Tuning a nanobody against a DUF3892 domain protein

The starting design is a nanobody that sits against a DUF3892 domain-containing protein from Chloroflexota, mainly through its CDR3 loop. The structures and binding effects described here are all computed, and none has been measured.

Target sequence: MAKKFDGVIEAVRYKNGQITIVRAFERRGATFSDRVLLDRKEFLERLKKGQRYVIGKRTELLASTFEVQEKSVQVLEQNGGEIISTRPDADHDELEQAPVF

Starting nanobody: QVQLQESGGGLVQAGGSLRLSCAASGRTSRIRAMGWFRQAPGKEREFVATVTLNSGRTVYADFVKGRFTLSRDNAKNMVYLQMNSLKPEDTAVYYCGASRLYPLQDGPGYVHYWGQGTQVTVSS

The two are predicted to dock like this:
């Protein structure tokens, strides 16, 4: 069964191995936003609030329909900062199967 | 170096209730999520309910929503699972899990520390 998600990441930008920007659609009540760009700080704020972000693409604009991966984006807090990853081993920033832009 | 201690399992008739407790000790400062998974004989360990400790946001598997309630006491590093309206299919070993990752809502591979498990048996 698919879990409810709060956001869909369609693309990701890295600089020096760190996620700097994600391009996303975010839940707005019963619908989703148009594309928004979230910088690293904004994205971490959503994740730290416990919002569920998954990797995917929008398949129908008017119906808010998405094709998504089952794994969610997760944060690992460690000395010196945060790692943002979809991988269980979470050793560096990586959103599996997200196109880079 | 985190130890998790479960308690509260046992035998109960269908329709009954149990309350599971999990205490975390050791190097708990990096734990960001805690919760419960279960494993029935011959099945894979599956997500039941978890909480992200800094936000308090809880997530429940679809099969337990409405019957189970997860709560926490951050001062004591405790999480609790109140299980009501138990069914025979809830019979399993229930494991406390904790992770430095959050939110913890995917499979057991995202859990960093496990308890020993506590048996819950629901008779028909």
């Amino acid at each position: 069964m698919a879990k409810k998600f709060d956001g869909v990441i369609e693309a990701v930008r890295y600089k020096n191995g760190q996620i700097t920007i994600v391009r996303a659609f975010e839940r707005r009540g019963a619908t989703f936003s148009d594309r928004v760009l979230l910088d690293r700080k904004e994205f971490l704020e959503r994740l730290k609030k416990g919002q569920r972000y998954v990797i995917g693409k929008r398949t129908e604009l008017l119906a808010s329909t998405f094709e998504v991966q089952e794994k969610s984006v997760q944060v690992l807090e460690q000395n010196g900062g945060e790692i943002i990853s979809t991988r269980p081993d979470a050793d560096h920033d990586e959103l599996e199967q997200a196109p880079v832009f | 170096q985190v130890q998790l201690q479960e308690s509260g399992g046992g035998l109960v008739q269908a329709g009954g209730s149990l309350r599971l407790s999990c205490a975390a000790s050791g190097r708990t400062s990096r734990i960001r999520a805690m919760g419960w998974f279960r494993q029935a004989p011959g099945k894979e360990r599956e997500f039941v309910a978890t909480v992200t400790l800094n936000s308090g946001r809880t997530v429940y598997a679809d099969f337990v929503k409405g019957r189970f309630t997860l709560s926490r006491d951050n001062a004591k590093n405790m999480v609790y699972l109140q299980m009501n309206s138990l069914k025979p299919e809830d019979t399993a070993v229930y494991y406390c899990g904790a992770s430095r990752l959050y939110p913890l809502q995917d499979g057991p591979g995202y859990v960093h520390y496990w308890g020993q498990g506590t048996q819950v048996t629901v008779s028909s």

Numbering is sequential along each chain, not by an antibody scheme. In CDR3, Tyr102 pairs backbone to backbone with target Val75, Asp106 hydrogen-bonds to target Ser72 and Gln74, and Tyr110 lies against target Pro88. Arg32 in CDR1 and Arg57 in CDR2 form salt bridges with target Glu77 and Asp6, respectively. Each candidate is built on and compared with the reference, the best design so far.

The first candidate has proline in place of Arg30, a CDR1 residue without steady contacts, and methionine in place of Asp106, which also forms a salt bridge with target Arg52. If both are applied, predicted binding falls sharply. No reliable pose emerges. Methionine cannot reproduce the aspartate's polar bonds, though the proline may share the blame.

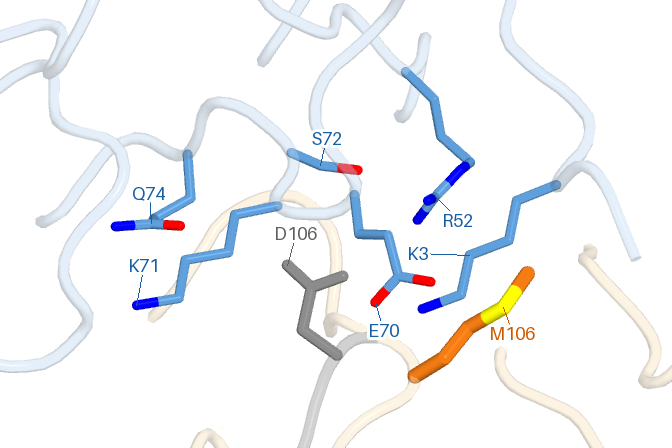
Methionine in place of Asp106 near target Arg52, Ser72 and Gln74, with the old side chain gray, the new one orange and target residues blue. These views use one predicted model apiece and draw its polar contacts as dashes; the discussion ignores those that don't recur across predictions.

Next come tyrosine in place of Arg57, which touches target Asp6 and Gly50, and proline in place of Gly109, a CDR3 residue grazing target Pro88. Grafting these on improves the modelled grip, and both are carried forward. Tyr57 gives up the salt bridge but still rests on target Gly50, while Pro109 settles against target Pro88 and may stiffen the loop. Either could be responsible.

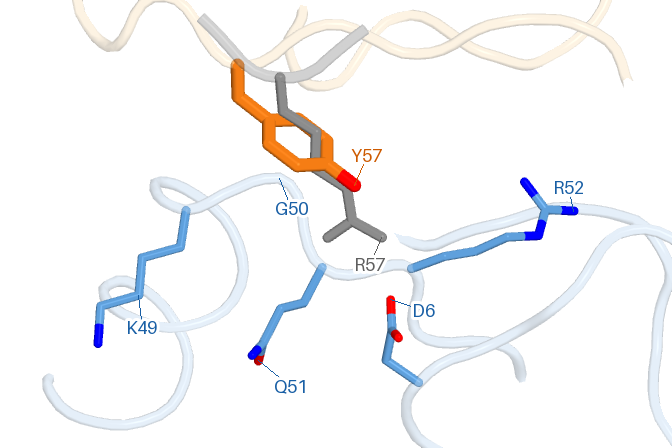
Tyrosine in place of Arg57, near target Asp6, Lys49 and Gly50.

Histidine goes in place of Asp106, which now forms salt bridges with target Lys3 and Arg52. With it, the target is predicted to be engaged far worse. His106 holds only target Ser72, suggesting that this lysine- and arginine-lined spot wants a negative charge.

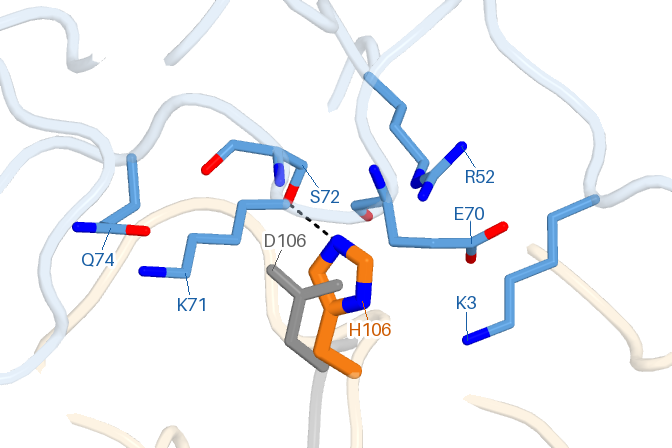
Histidine in place of Asp106, near target Lys3, Arg52 and Ser72.

Consider glycine in place of Ser55, a CDR2 residue brushing target Lys48, with valine in place of Pro109, which leans on target Pro88. The predicted call is reduced binding. Neither new residue keeps a steady contact, and the pose shifts. Both substitutions add backbone freedom, which may be the cost.

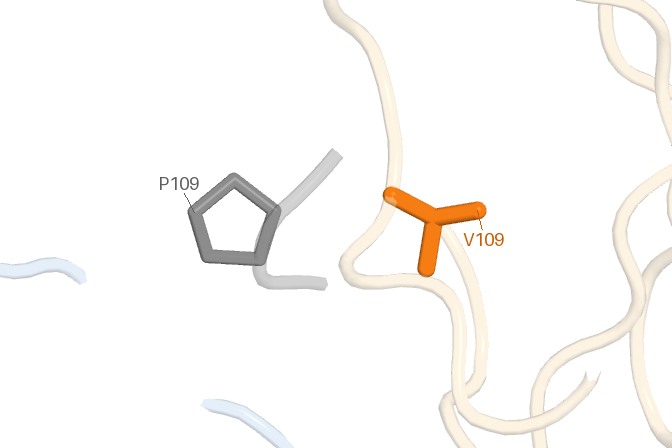
Valine in place of Pro109, with the old binder laid onto the new pose and no target residue close enough to draw.

Another candidate has tyrosine in place of Gln105, a CDR3 residue touching target Lys3 and Arg52. If this is applied, expected binding goes up, so it becomes the reference. Tyr105 packs against target Lys3, Arg52 and Ser72 and hydrogen-bonds to the backbone of target Gly50. An aromatic ring suits long basic side chains, which may outweigh binder Asp106 losing its salt bridge to target Arg52.

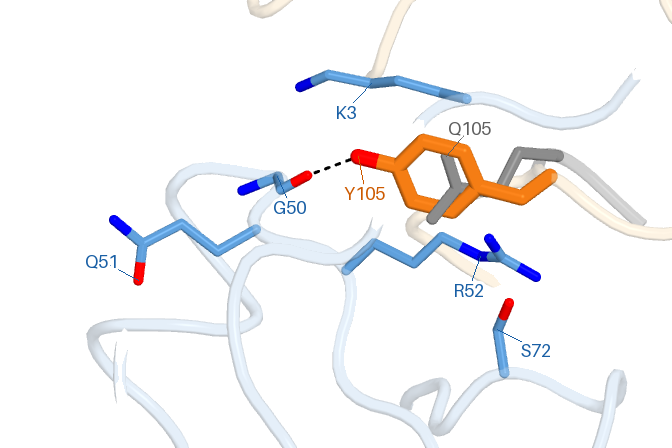
Tyrosine in place of Gln105, near target Lys3, Gly50 and Arg52.

Now take alanine in place of Thr52, a CDR2 residue just reaching target Lys48 and Gly50, and leucine in place of Pro109, the partner of target Pro88. Grafting the pair on greatly loosens the predicted grip. The complex cannot be modelled with confidence. Losing the proline is again a suspect, but the alanine is not ruled out.

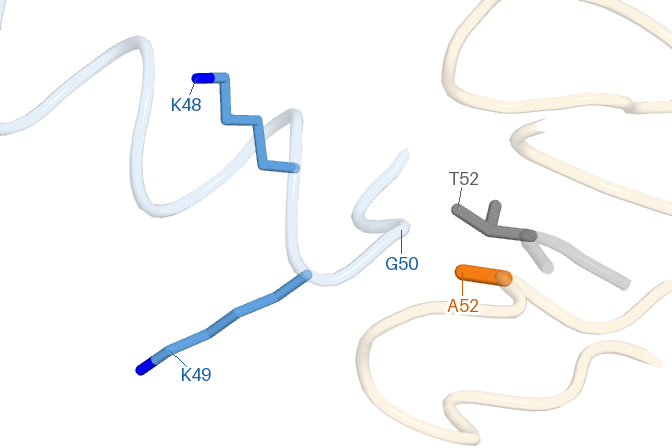
Alanine in place of Thr52, near target Lys48, Lys49 and Gly50.

Arginine returns in place of Tyr57, which rests on target Lys49 and Gly50. With it, modelled engagement is far worse than the reference's. The pose moves, and Arg57 only skims those residues without recovering its original salt bridge. A positive charge may sit poorly beside target Lys48 and Lys49.

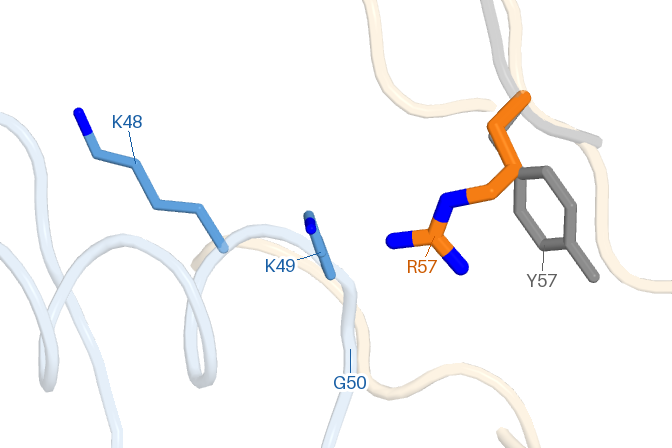
Arginine in place of Tyr57 near target Lys49 and Gly50, with the old binder laid onto the new pose.

For asparagine in place of Pro103, a CDR3 residue lying on target Gly50, the predicted call is little change, and the reference stays. Asn103 hydrogen-bonds to that glycine's backbone, while binder Tyr102 loses its backbone pairing with target Val75. Gains and losses seem to cancel.

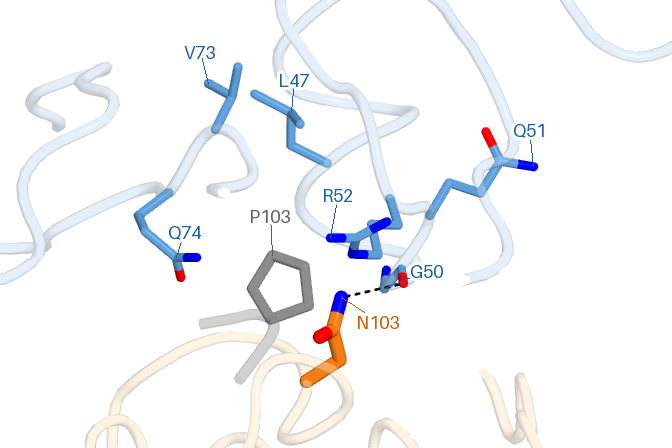
Asparagine in place of Pro103, near target Leu47, Gly50 and Gln74.

The same contact with target Gly50 is at stake with leucine in place of Pro103. If this is applied, predicted binding drops steeply. Leu103 reaches target Leu47, but the pose shifts and binder Tyr102 comes off target Lys48. The site probably accommodates compact residues better than a bulky, greasy one.

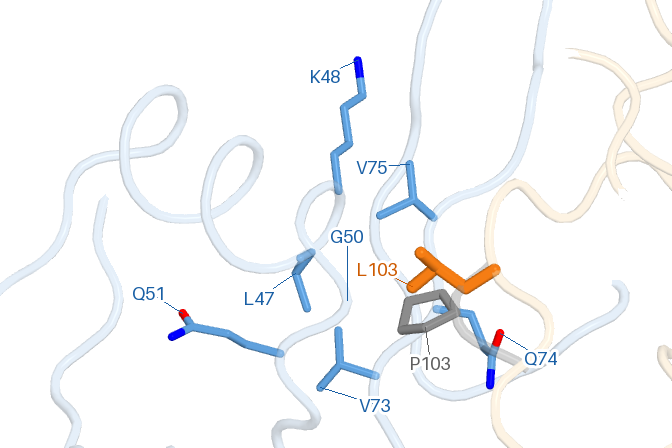
Leucine in place of Pro103, near target Leu47, Lys48 and Gly50.

Next are aspartate in place of Arg32, the salt-bridge partner of target Glu77, and proline in place of Val59, a CDR2 residue grazing target Lys3. Grafting them on severely weakens the computed grip. No dependable pose is found. Aspartate should repel the glutamate, and proline could distort the binder's backbone, so both are plausible culprits.

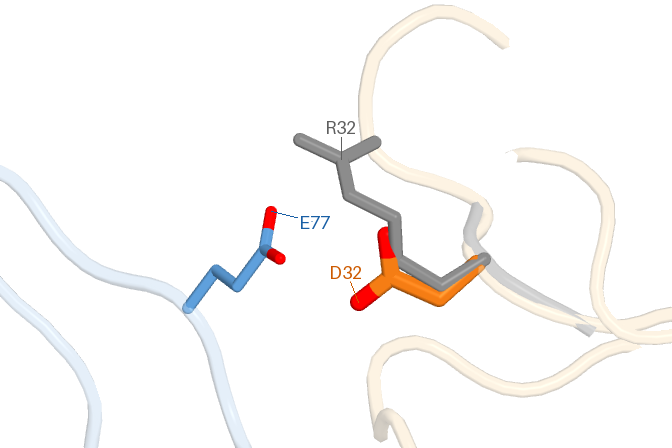
Aspartate in place of Arg32 near target Glu77, with the variant laid onto the earlier design's pose.

Arginine goes in place of Tyr110, which packs against target Gln74, Thr86, Arg87 and Pro88 and hydrogen-bonds to the Thr86 backbone. With it, the target is expected to be engaged far worse. The binder's placement becomes uncertain, probably because a broad ring gives way to a flexible positive side chain near target Arg87.

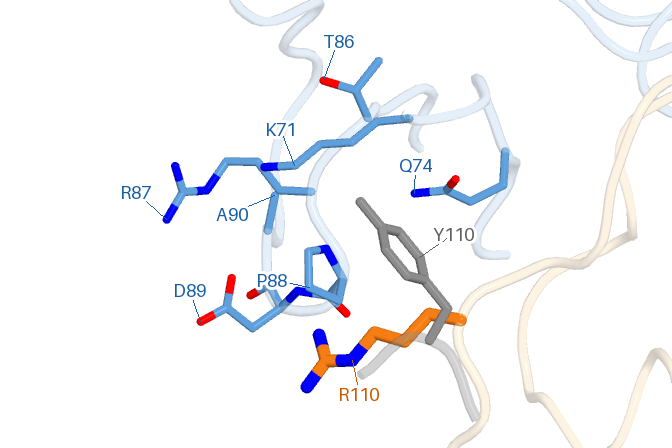
Arginine in place of Tyr110 near target Thr86, Arg87 and Pro88, with the variant laid onto the earlier design's pose.

Another candidate combines asparagine in place of Tyr110, on that same patch, with serine in place of Arg30, which lightly touches target Glu77. The predicted call is much reduced binding. Ser30 has no steady contact, and Asn110 makes only a hydrogen bond to target Gln74. The missing ring is the likelier cause, though it is not isolated here.

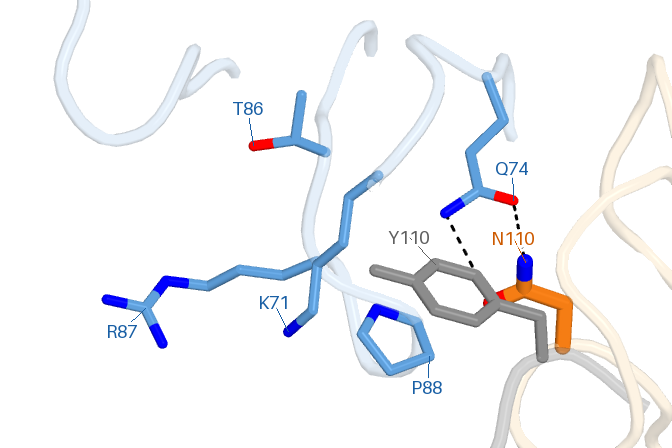
Asparagine in place of Tyr110, near target Gln74, Thr86 and Pro88.

Now come serine in place of Thr52, at the fringe of target Lys48 and Gly50, and asparagine in place of Tyr105, which covers target Lys3, Arg52 and Ser72. If both are applied, predicted binding stays about flat, and neither is kept. In a shifted pose, Ser52 has no steady contact and Asn105 hydrogen-bonds to the backbone of target Lys49 and Gly50. Those bonds may make up for the ring.

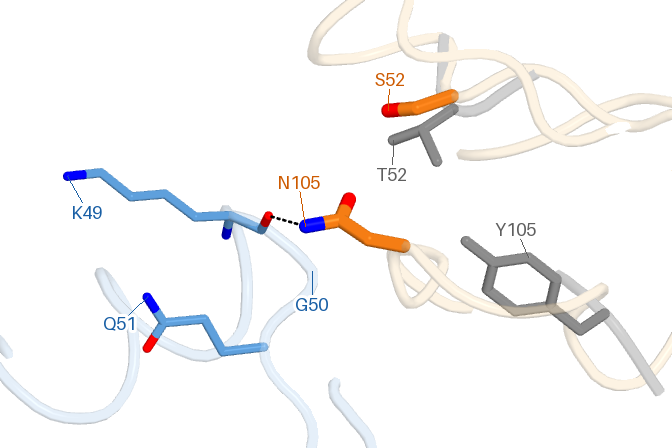
Asparagine in place of Tyr105 and serine in place of Thr52 near target Lys49 and Gly50, with the old binder laid onto the new pose.

Phenylalanine goes in place of Arg100, a CDR3 residue leaning on target Leu76. Grafting it on badly loosens the modelled grip. No convincing pose results, although a ring might seem a natural partner for leucine. The contacts do not explain this.

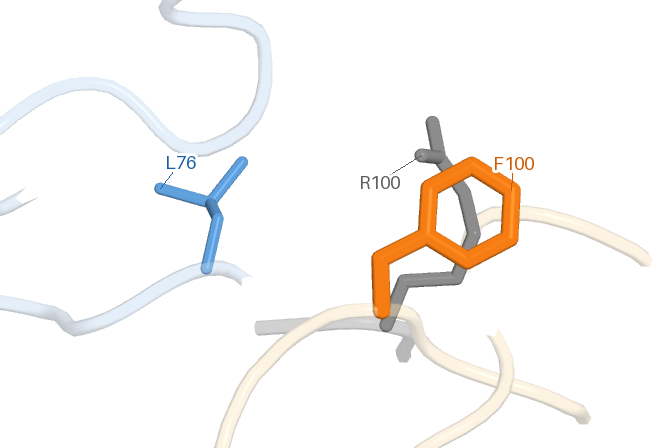
Phenylalanine in place of Arg100, near target Leu76.

Next door is methionine in place of Leu101, which packs against target Gln74 and Leu76. With it, predicted engagement is worse. Met101 keeps both contacts and adds target Pro88, but the pose shifts and binder Arg32 and Tyr102 lose their polar bonds to target Glu77. Leucine's branched shape may seat the loop better.

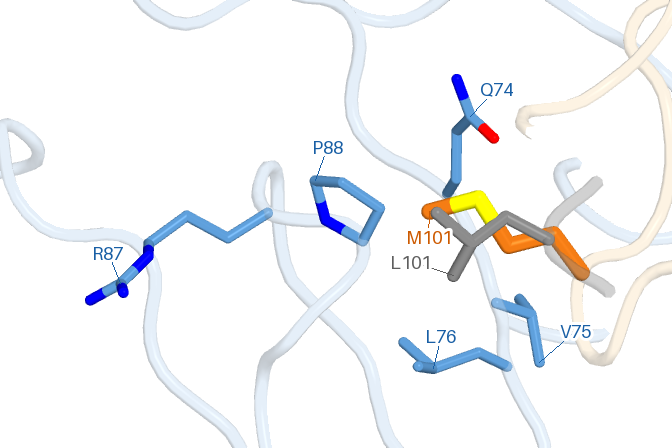
Methionine in place of Leu101, near target Gln74, Leu76 and Pro88.

For glutamate in place of Asp106, which currently touches target Lys71 and hydrogen-bonds to target Ser72, the predicted call is essentially no change, so aspartate stays. Glu106 hydrogen-bonds to target Ser72 and Gln74. Given the histidine result, the carboxylate appears to matter more than side-chain length.

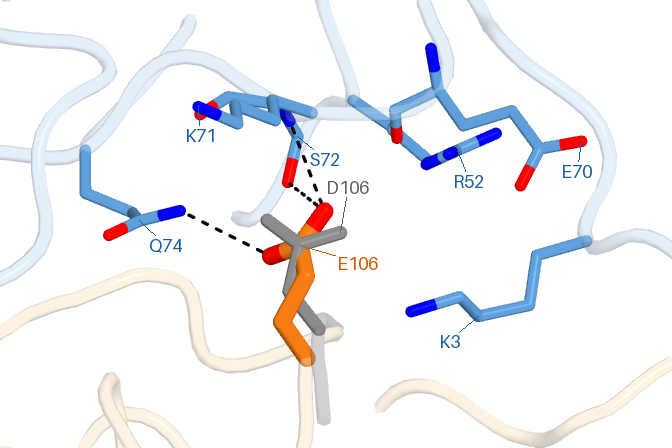
Glutamate in place of Asp106, near target Lys3, Ser72 and Gln74.

Then there is serine in place of Tyr57, whose ring lies on target Lys49 and Gly50. If this is applied, predicted binding rises, making it the new reference. Ser57 hydrogen-bonds to the backbone of target Lys49, while binder Asn54, Ser55 and Val59 gain contacts with target Glu77, Lys48 and Gly50, respectively. The smaller side chain probably lets CDR2 settle closer.

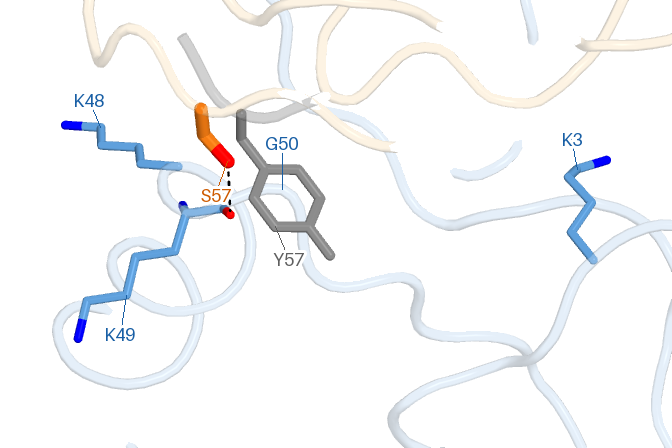
Serine in place of Tyr57, near target Lys48, Lys49 and Gly50.

Take arginine in place of Ser57, the partner of target Lys49, with lysine in place of Arg100, now only skirting target Val75 and Leu76. Grafting both on makes the computed grip far weaker. The pose shifts, both new residues make only glancing contact, and the newly gained CDR2 contacts vanish. This echoes the earlier arginine at 57, though the lysine may contribute.

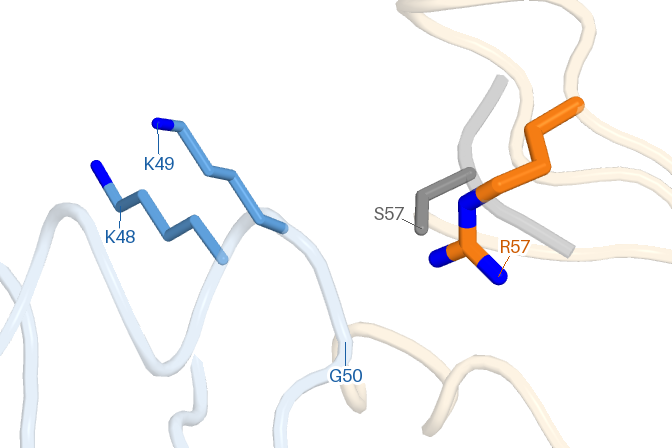
Arginine in place of Ser57, near target Lys48, Lys49 and Gly50.

Arginine in place of Ser57, again replacing the partner of target Lys49, is also paired with asparagine in place of Pro103, which rests on target Leu47 and Gly50. With these, the target is predicted to be engaged worse. Arg57 regains its salt bridge to target Asp6, but Asn103 makes little contact and the same CDR2 contacts are lost. Asparagine alone was tolerated earlier, so suspicion falls on the arginine.

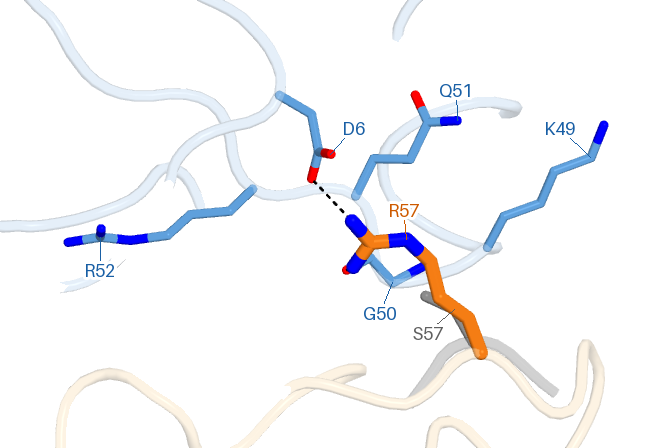
Arginine in place of Ser57 near target Asp6, Gly50 and Gln51, with the old binder laid onto the new pose.

The best design overall has serine in place of Arg57, tyrosine in place of Gln105 and proline in place of Gly109. It is predicted to bind far better than the start, with a confidently modelled interface.

Final nanobody: QVQLQESGGGLVQAGGSLRLSCAASGRTSRIRAMGWFRQAPGKEREFVATVTLNSGSTVYADFVKGRFTLSRDNAKNMVYLQMNSLKPEDTAVYYCGASRLYPLYDGPPYVHYWGQGTQVTVSS

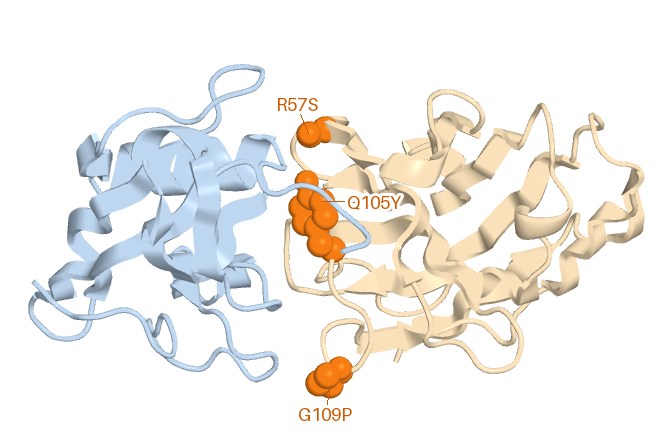
The whole final complex, with the target pale blue, the binder pale orange and the side chains that differ from the start as orange spheres.

For this target, the predictions favor an interface carried by CDR3. Binder position 106 wants a carboxylate facing target Lys3, Ser72 and Gln74, and position 110 a tyrosine against target Thr86 to Pro88. Arg100, Leu101 and a compact residue at 103 are favored around Tyr102, which pairs with target Val75 but was never varied. Tyrosine suits 105, although asparagine holds level in one paired candidate. Pro109 and Arg32 look worth keeping, on evidence from paired substitutions only. In CDR2, the models prefer a small polar residue at 57 that can bond to the backbone of target Lys49. They argue against arginine there even when it makes a salt bridge, and against leucine at 103, phenylalanine at 100, and removing the charge at 106 or the ring at 110.